Q: What chemical problem does this site pose?

A: The target, a bacterial histidine kinase or one domain of it, offers a greasy helical patch bordered by charges and a loop. A nanobody has to cover the patch while satisfying the polar groups around it. All structures and outcomes here are computed predictions, with nothing measured in an assay.

Q: The target sequence is: MGRILAVDDEPDMLTLIKMIVEGYSDHQVTTTNNPMEVAELLTKERFDLIITDLKMPGMDGMELLELVKKYENDSLVLMLTAFGSMASAEEAVAKGAFDYISKPFRKEQLLLAIDKAMRWREMALQIKELQGKLEKE

The starting nanobody is: QVQLQESGGGLVQAGGSLRLSCAASGTTFSENILGWYRQAPGKERELVAGIFVDGRTNYADSVKSRFTISRDNAKNTVYLQMNSLKPEDTAVYYCAAVDEDLVGQMYWGQGTQVTVSS

Modelled complex:
């Protein structure tokens, strides 16, 4: 079971993402429609994956990506983009986002992207654990 | 053109029941994720109940065991049975539909008012 933070300025999209993910997986989704709350949420709770809209008023997904990188908790970032934002999505991946999905998307695309991110994160944490054991020997 | 129309709202005393209906044209509900949302004055719209294409259901904690979502694909209609109503259930209730292949495009009804008096 993974912990997911979904960030989007449209609350209806957040509830839909939460419903789909929690309905078809054992992951837990916390939602916020205010990207300015993310810093506080990251101090209260660890998230394995952060799903964020790319374009939001106040703090966009690129700014959110930079914020997440500062917290050193190894959270992955998955971007949701509008169709016409492909260049910005590619920039996000170049700057460390795990991946992106174009809206509108198929339910299965979202579920698969989450599964890939969670599997990658699990593997990365196992490598980190093994490195720590080797250093002690 | 997709059109969703809610009906069945009204005024009811606390502890009472209402059944909301939402009929669609321009789309086939059997291929959609369907939901009921509500919006109380001064609050954001929230999910109340959802039903997936495969029949799985999801409910807000505040309405679990009191509300039941169901659909009748032959009538292209989704229902919300609301029992043991409380004053805090007072809101405009909206029907929503989403093609599971085009998540991000939500279709909305015009809403129906539910008022629960104490």

How do they meet?

A: With each chain numbered sequentially, the binder's CDRs and framework cover target helix residues D12, T15, L16, M19, I20, G23 and Y24, while CDR3 also runs along target P104 to K107. Every swap is in the binder, and each variant is compared with the baseline, the best design so far.

Q: What about I to V at position 33, in CDR1, and N to Y at position 58, in CDR2?

A: I33 rests on target I20, and N58 on target M19. Predicted binding is far weaker. No reliable pose emerges, so contacts cannot explain the loss.

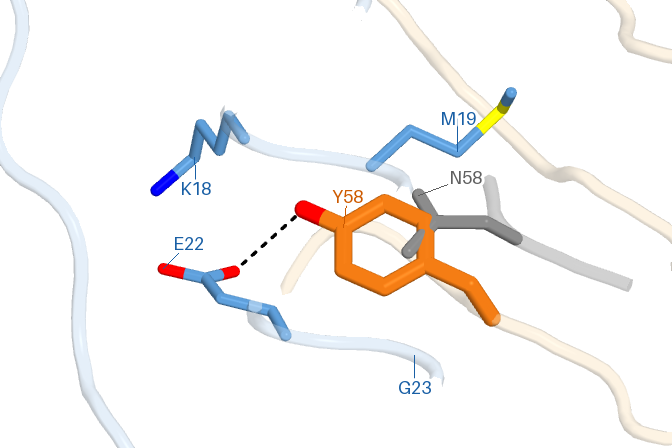
N to Y at position 58 is shown near target M19 and E22, with the old side chain gray, the new one orange and target residues blue. These views use one predicted model apiece and draw its polar contacts as dashes; some don't hold up in repeat predictions, and the text doesn't count them.

Q: And D to N at position 101 with Q to K at position 105, both in CDR3?

A: D101 lies against target R106, close to the like charge of target E108, and Q105 touches target P104. The pair is predicted to boost binding and becomes the baseline. N101 only grazes the target and K105 makes no lasting contact. Binder W108 gains a hydrogen bond to target D12, while binder R45 loses its salt bridge there. Relief of charge repulsion may contribute.

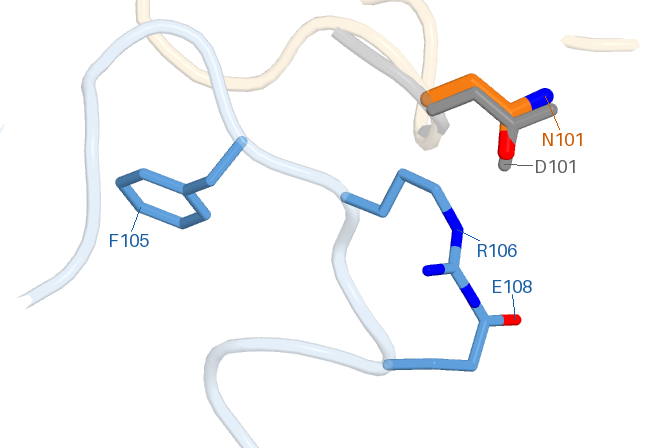
D to N at position 101 appears with target F105, R106 and E108.

Q: How about F to W at position 52, in CDR2, and L to W at position 102, in CDR3?

A: F52 covers target M19, I20, G23 and Y24, and L102 sits on target P104. The modelled interaction gets much weaker, with no dependable pose. Either large ring might be hard to accommodate.

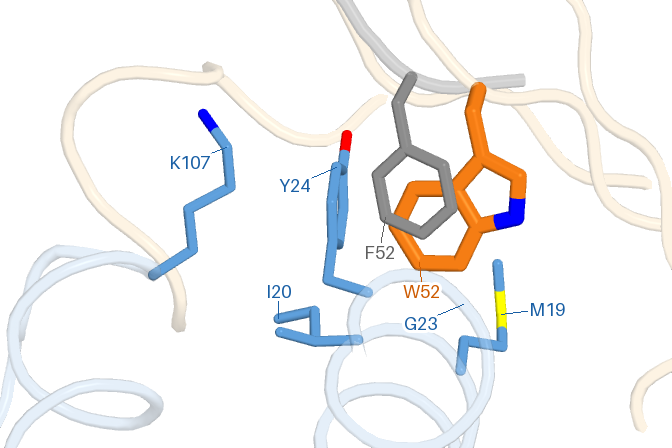
F to W at position 52 is drawn with target M19, I20, G23 and Y24.

Q: Take D to E at position 54, V to I at position 98 and L to G at position 102.

A: D54, in CDR2, hydrogen-bonds to target Y24. In CDR3, V98 touches target L16 and L102 target P104. This variant is far inferior by the score. E54 keeps the bond, but I98 shifts to target M19, G102 hardly touches anything, and binder I33 and F52 leave target I20. The hydrophobic packing seems to loosen.

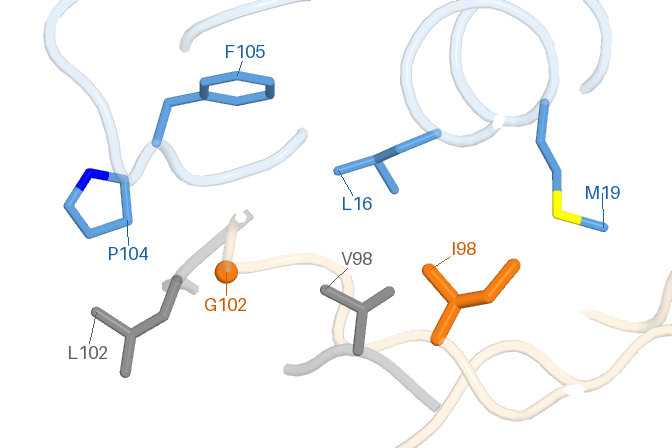
V to I at position 98 and L to G at position 102 appear with target L16, M19 and P104.

Q: What of V to L at position 98, L to M at position 102 and V to F at position 103?

A: V98 and L102 touch target L16 and P104 respectively. V103 nestles among target L16, I20, F105 and K107, with a backbone hydrogen bond to F105. Predicted binding is much weaker. L98 reaches target I20, but M102 leaves target P104, and F103 moves onto it, losing the backbone bond. The added bulk probably displaces CDR3.

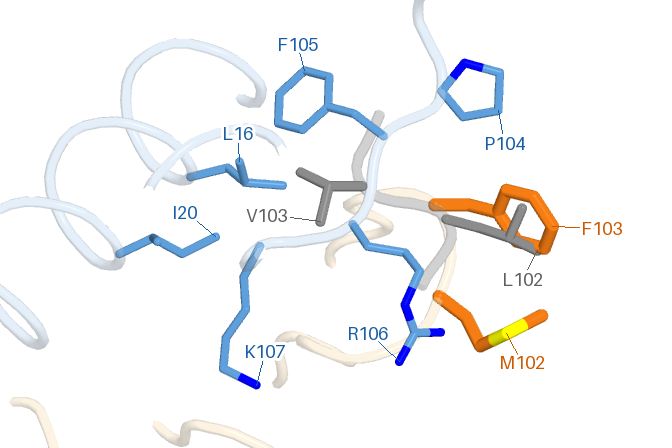
V to F at position 103 and L to M at position 102 are shown with target L16, I20, P104 and F105.

Q: Consider I to M at position 33, F to Y at position 52 and M to L at position 106.

A: I33 touches target M19 and I20, F52 spans target M19 to Y24, and CDR3's M106 lies on target D12 and L16. The set is predicted to diminish binding sharply. M33 keeps its partners, Y52 hydrogen-bonds to the target M19 backbone but packs only on G23 and Y24, and L106 adds target T15. Binder D54 loses its bond to target Y24 and binder E100 gains one. These contacts do not explain so large a drop.

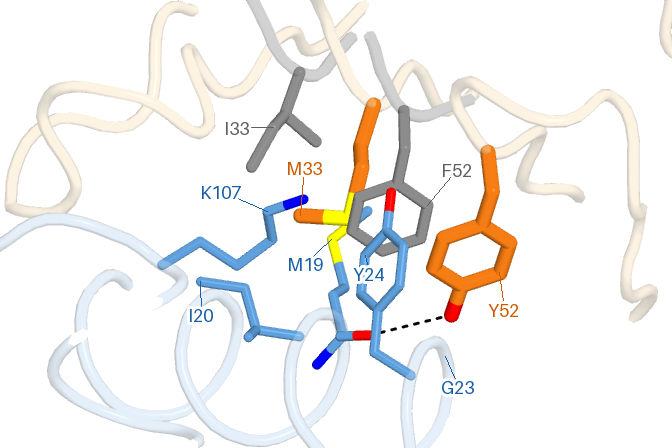
F to Y at position 52 and I to M at position 33 appear with target M19, I20 and Y24.

Q: And F to Y at position 52, V to A at position 98 and M to L at position 106?

A: F52 and M106 begin as before, with V98 on target L16. The modelled interaction gets stronger, and all three swaps carry forward. Y52 both bonds to the target M19 backbone and packs on that residue. A98 barely reaches the target, L106 covers target D12, T15 and L16, and binder E100 bonds to target Y24. This differs from the previous variant only at positions 33 and 98, so a small residue at 98 may let its neighbours settle.

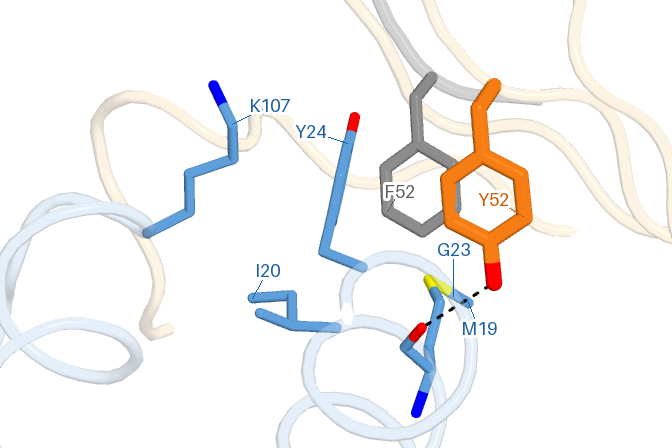
F to Y at position 52 is shown beside target M19, G23 and Y24.

Q: What happens with R to E at position 56, in CDR2, and E to Y at position 100, in CDR3?

A: R56 bonds to the target G23 backbone and rests on Y24. E100 bonds to target Y24 and holds K107 through a salt bridge and a backbone hydrogen bond. Predicted binding is far weaker, and no trustworthy pose forms. Losing either side chain's polar contacts could be responsible.

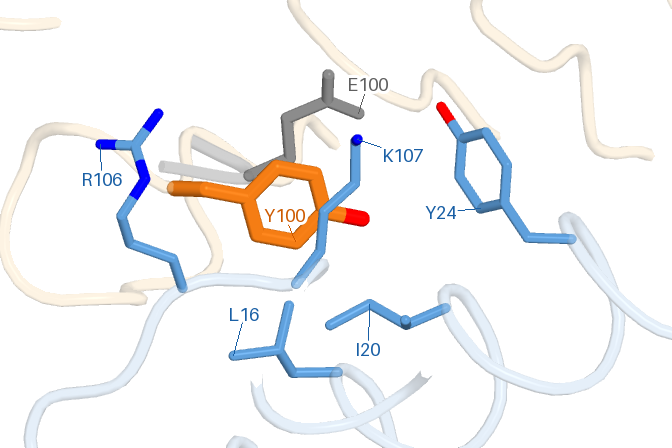
E to Y at position 100 is drawn with target Y24, R106 and K107.

Q: How does E to A at position 100 fare with N to W at position 101?

A: E100 links target Y24 and K107, while N101 skims target F105, R106 and E108. The variant is inferior by the score. A100 scarcely touches target K107, and W101 takes over the packing and backbone bond there. Nothing replaces the salt bridge, which plausibly matters.

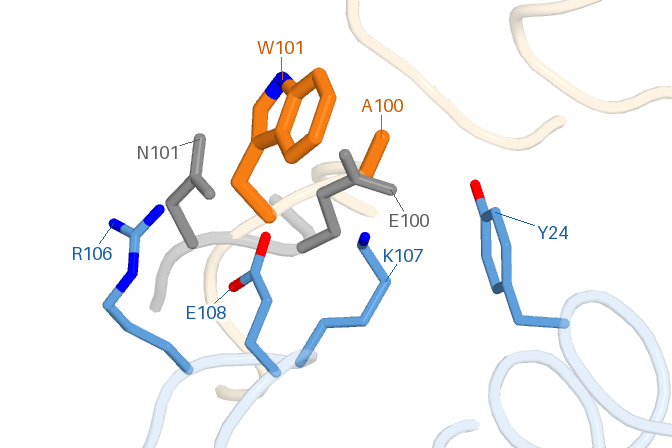
E to A at position 100 and N to W at position 101 appear with target Y24 and K107.

Q: Take V to I at position 53, in CDR2, and A to I at position 98.

A: V53 grazes target Y24, and A98 target L16 and M19. The modelled interaction gets weaker. I53 stays marginal, while I98 packs on target L16 and M19, and binder Y37 loses M19. Filling this space may crowd the surrounding packing.

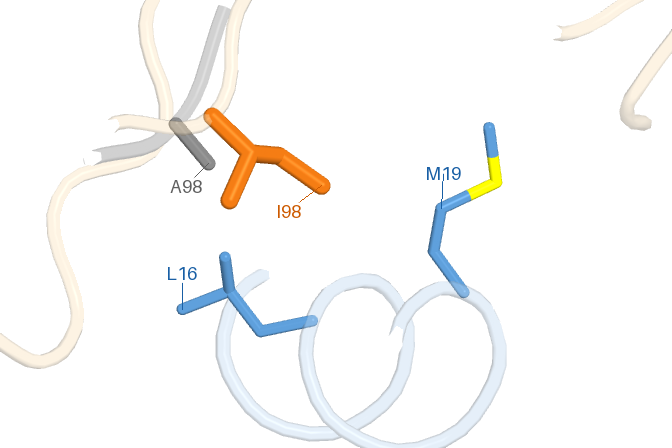
A to I at position 98 is shown against target L16 and M19.

Q: What about Y to W at position 52, E to N at position 100 and L to I at position 106?

A: Y52 bonds to target M19, E100 to target Y24 and K107, and L106 covers target D12, T15 and L16. These swaps are predicted to diminish binding greatly. I106 keeps its partners, but W52 loses target M19 and N100 retains only the bond to target Y24. Two polar anchors disappear together, a likely cause.

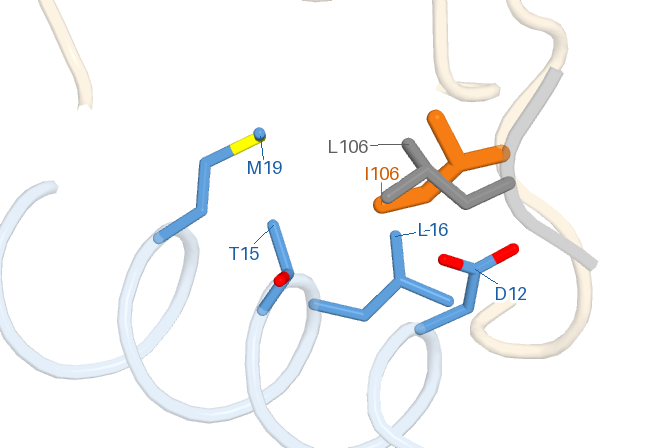
L to I at position 106 appears with target D12, T15 and L16.

Q: And A to L at position 98 with L to I at position 102?

A: A98 brushes target L16 and M19, and L102 rests on target P104. By the score, this is far inferior. L98 packs on target L16, M19 and I20, while I102 leaves target P104. Crowding at 98, the lost proline contact or both could account for it.

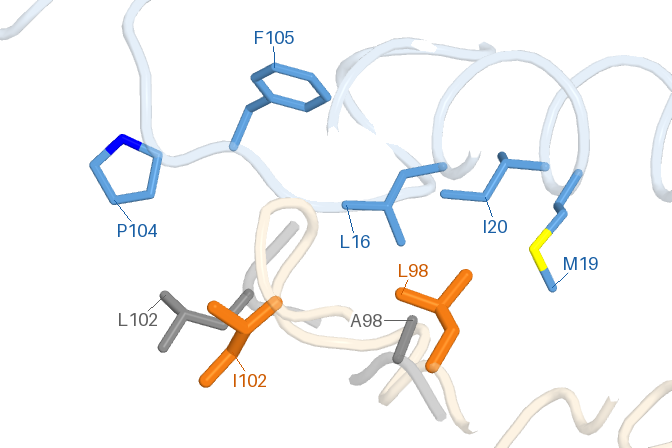
A to L at position 98 and L to I at position 102 are drawn with target L16, M19, I20 and P104.

Q: How about I to W at position 33 and Y to L at position 52?

A: I33 touches target M19, and Y52 bonds to its backbone while covering target G23 and Y24. Predicted binding is weaker. W33 stays on target M19, but L52 keeps only G23 and Y24. Leucine has no hydroxyl to offer the backbone, which may explain part of the loss.

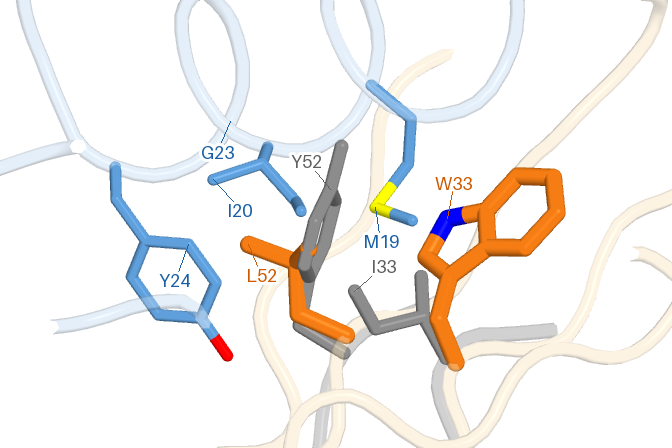
Y to L at position 52 and I to W at position 33 appear with target M19, G23 and Y24.

Q: Consider I to M at position 33 and N to K at position 101.

A: I33 touches only target M19, and N101 skims the target near R106 and E108. This pair is superior by the score and becomes the baseline. M33 reaches target I20 as well as M19, K101 stays peripheral, and binder E100 and V103 add packing on target Y24 and K107 respectively. Flexible methionine may fit better now that position 98 is alanine, though the lysine could also contribute.

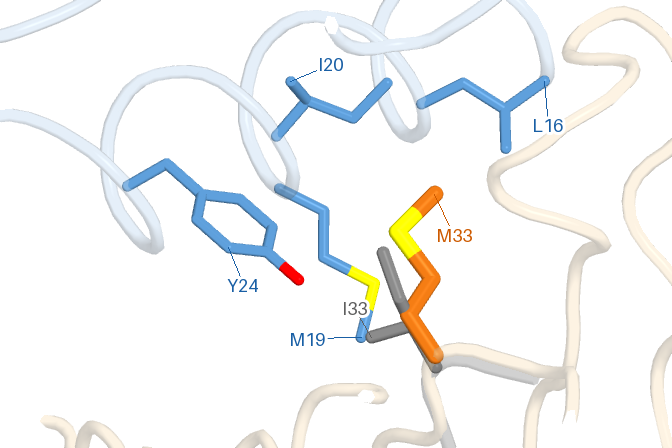
I to M at position 33 is shown with target M19 and I20.

Q: What of L to A at position 34, in CDR1, V to I at position 53 and L to F at position 106?

A: L34 and V53 graze target M19 and Y24 respectively, and L106 covers target D12, T15 and L16. The modelled interaction gets far weaker, without a credible pose. Alanine might hollow out the nanobody's core, or phenylalanine might crowd the target helix.

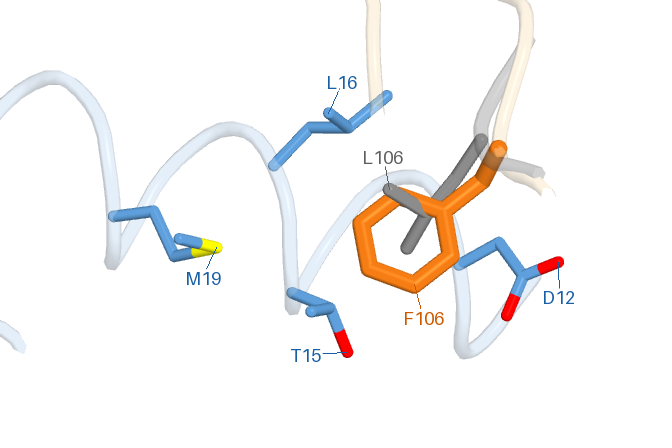
L to F at position 106 is drawn with target D12, T15 and L16.

Q: And L to I at position 34 with V to F at position 53?

A: L34 lies at the fringe of target M19, and V53 at that of target Y24. Predicted binding is essentially unchanged, so the baseline stays. Both replacements remain marginal, probably why they matter little.

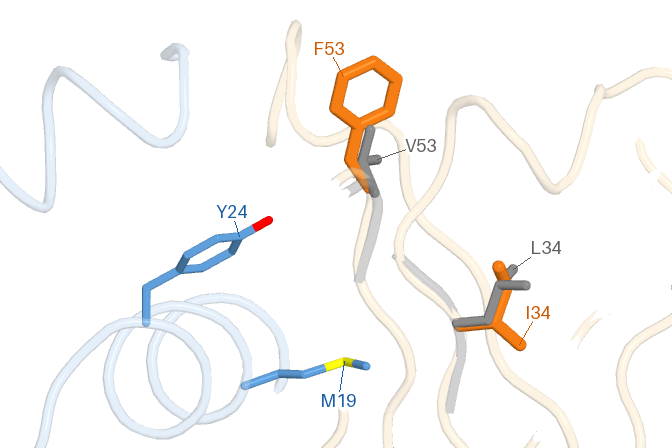
L to I at position 34 and V to F at position 53 appear with target M19 and Y24.

Q: Take Y to G at position 52, D to E at position 54 and E to G at position 100.

A: Y52 grips target M19, G23 and Y24, D54 now only brushes Y24, and E100 links Y24 to target K107. Binding is predicted to diminish steeply. G52 and E54 hardly touch target Y24, and G100 keeps just a backbone bond to target K107. Stripping two well-connected side chains is the likely reason.

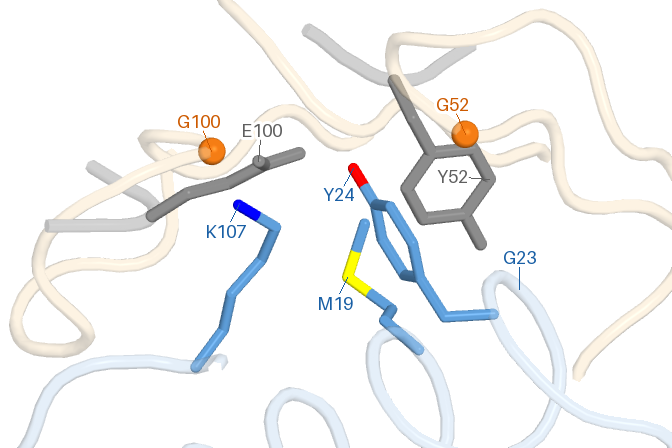
E to G at position 100 and Y to G at position 52 are shown with target M19, Y24 and K107.

Q: What about V to I at position 103 and G to E at position 104, in CDR3?

A: V103 sits among target L16, I20, F105 and K107, and G104 skims target M13, L16 and P104. The two designs are about level by the score, and the baseline stands. I103 loses target K107 but keeps the other partners and the backbone bond, while E104 rests on target P104. The loop seems to stay seated.

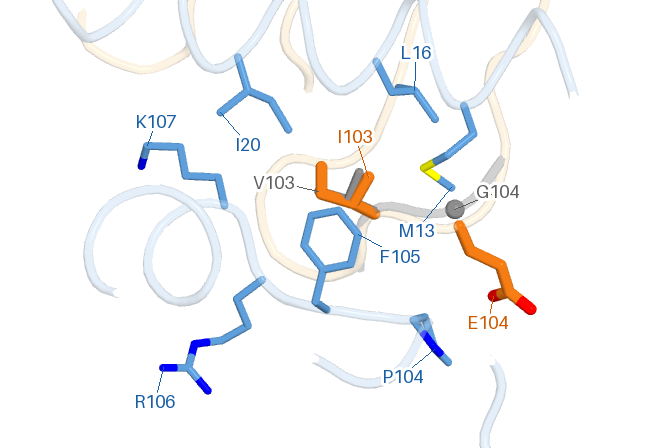
V to I at position 103 and G to E at position 104 appear with target L16, I20, P104 and F105.

Q: Which design is best overall?

A: The one with M33, Y52, A98, K101, K105 and L106. Its predicted binding is far stronger than the start's, and its interface is modelled with confidence.

Its sequence is: QVQLQESGGGLVQAGGSLRLSCAASGTTFSENMLGWYRQAPGKERELVAGIYVDGRTNYADSVKSRFTISRDNAKNTVYLQMNSLKPEDTAVYYCAAADEKLVGKLYWGQGTQVTVSS

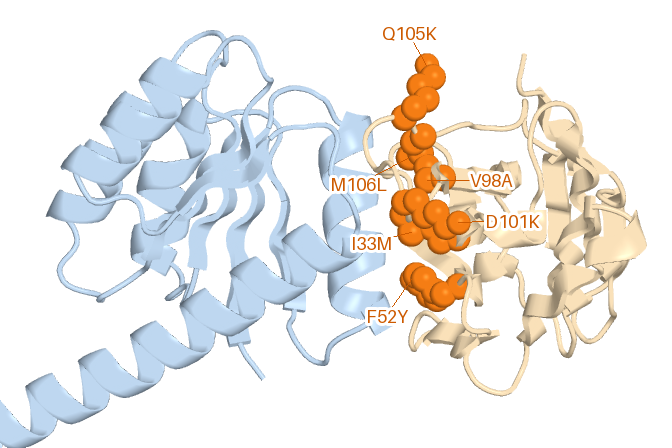
The final complex shows the target in pale blue, the binder in pale orange and side chains that differ from the start as orange spheres.

Q: What does this target want from a binder?

A: The predictions favor hydrophobic side chains that fit without crowding: methionine at 33 on target M19 and I20, leucine at 102 on target P104, and leucine at 106 over target D12, T15 and L16. Position 103 suits valine or isoleucine, with its backbone bonded to target F105.

They also favor polar anchors around that patch: tyrosine at 52 for the target M19 backbone, glutamate at 100 for target Y24 and K107, and framework W108 for target D12. Binder Y37 and R56 add packing on target T15 and Y24 respectively. Position 98 does best small, and 101 without a negative charge.

The changes to avoid are enlarging 98, placing aromatic rings at 103 or 106, and replacing Y52, E100 or L102. Because every variant combines swaps, these preferences remain inferences about each position.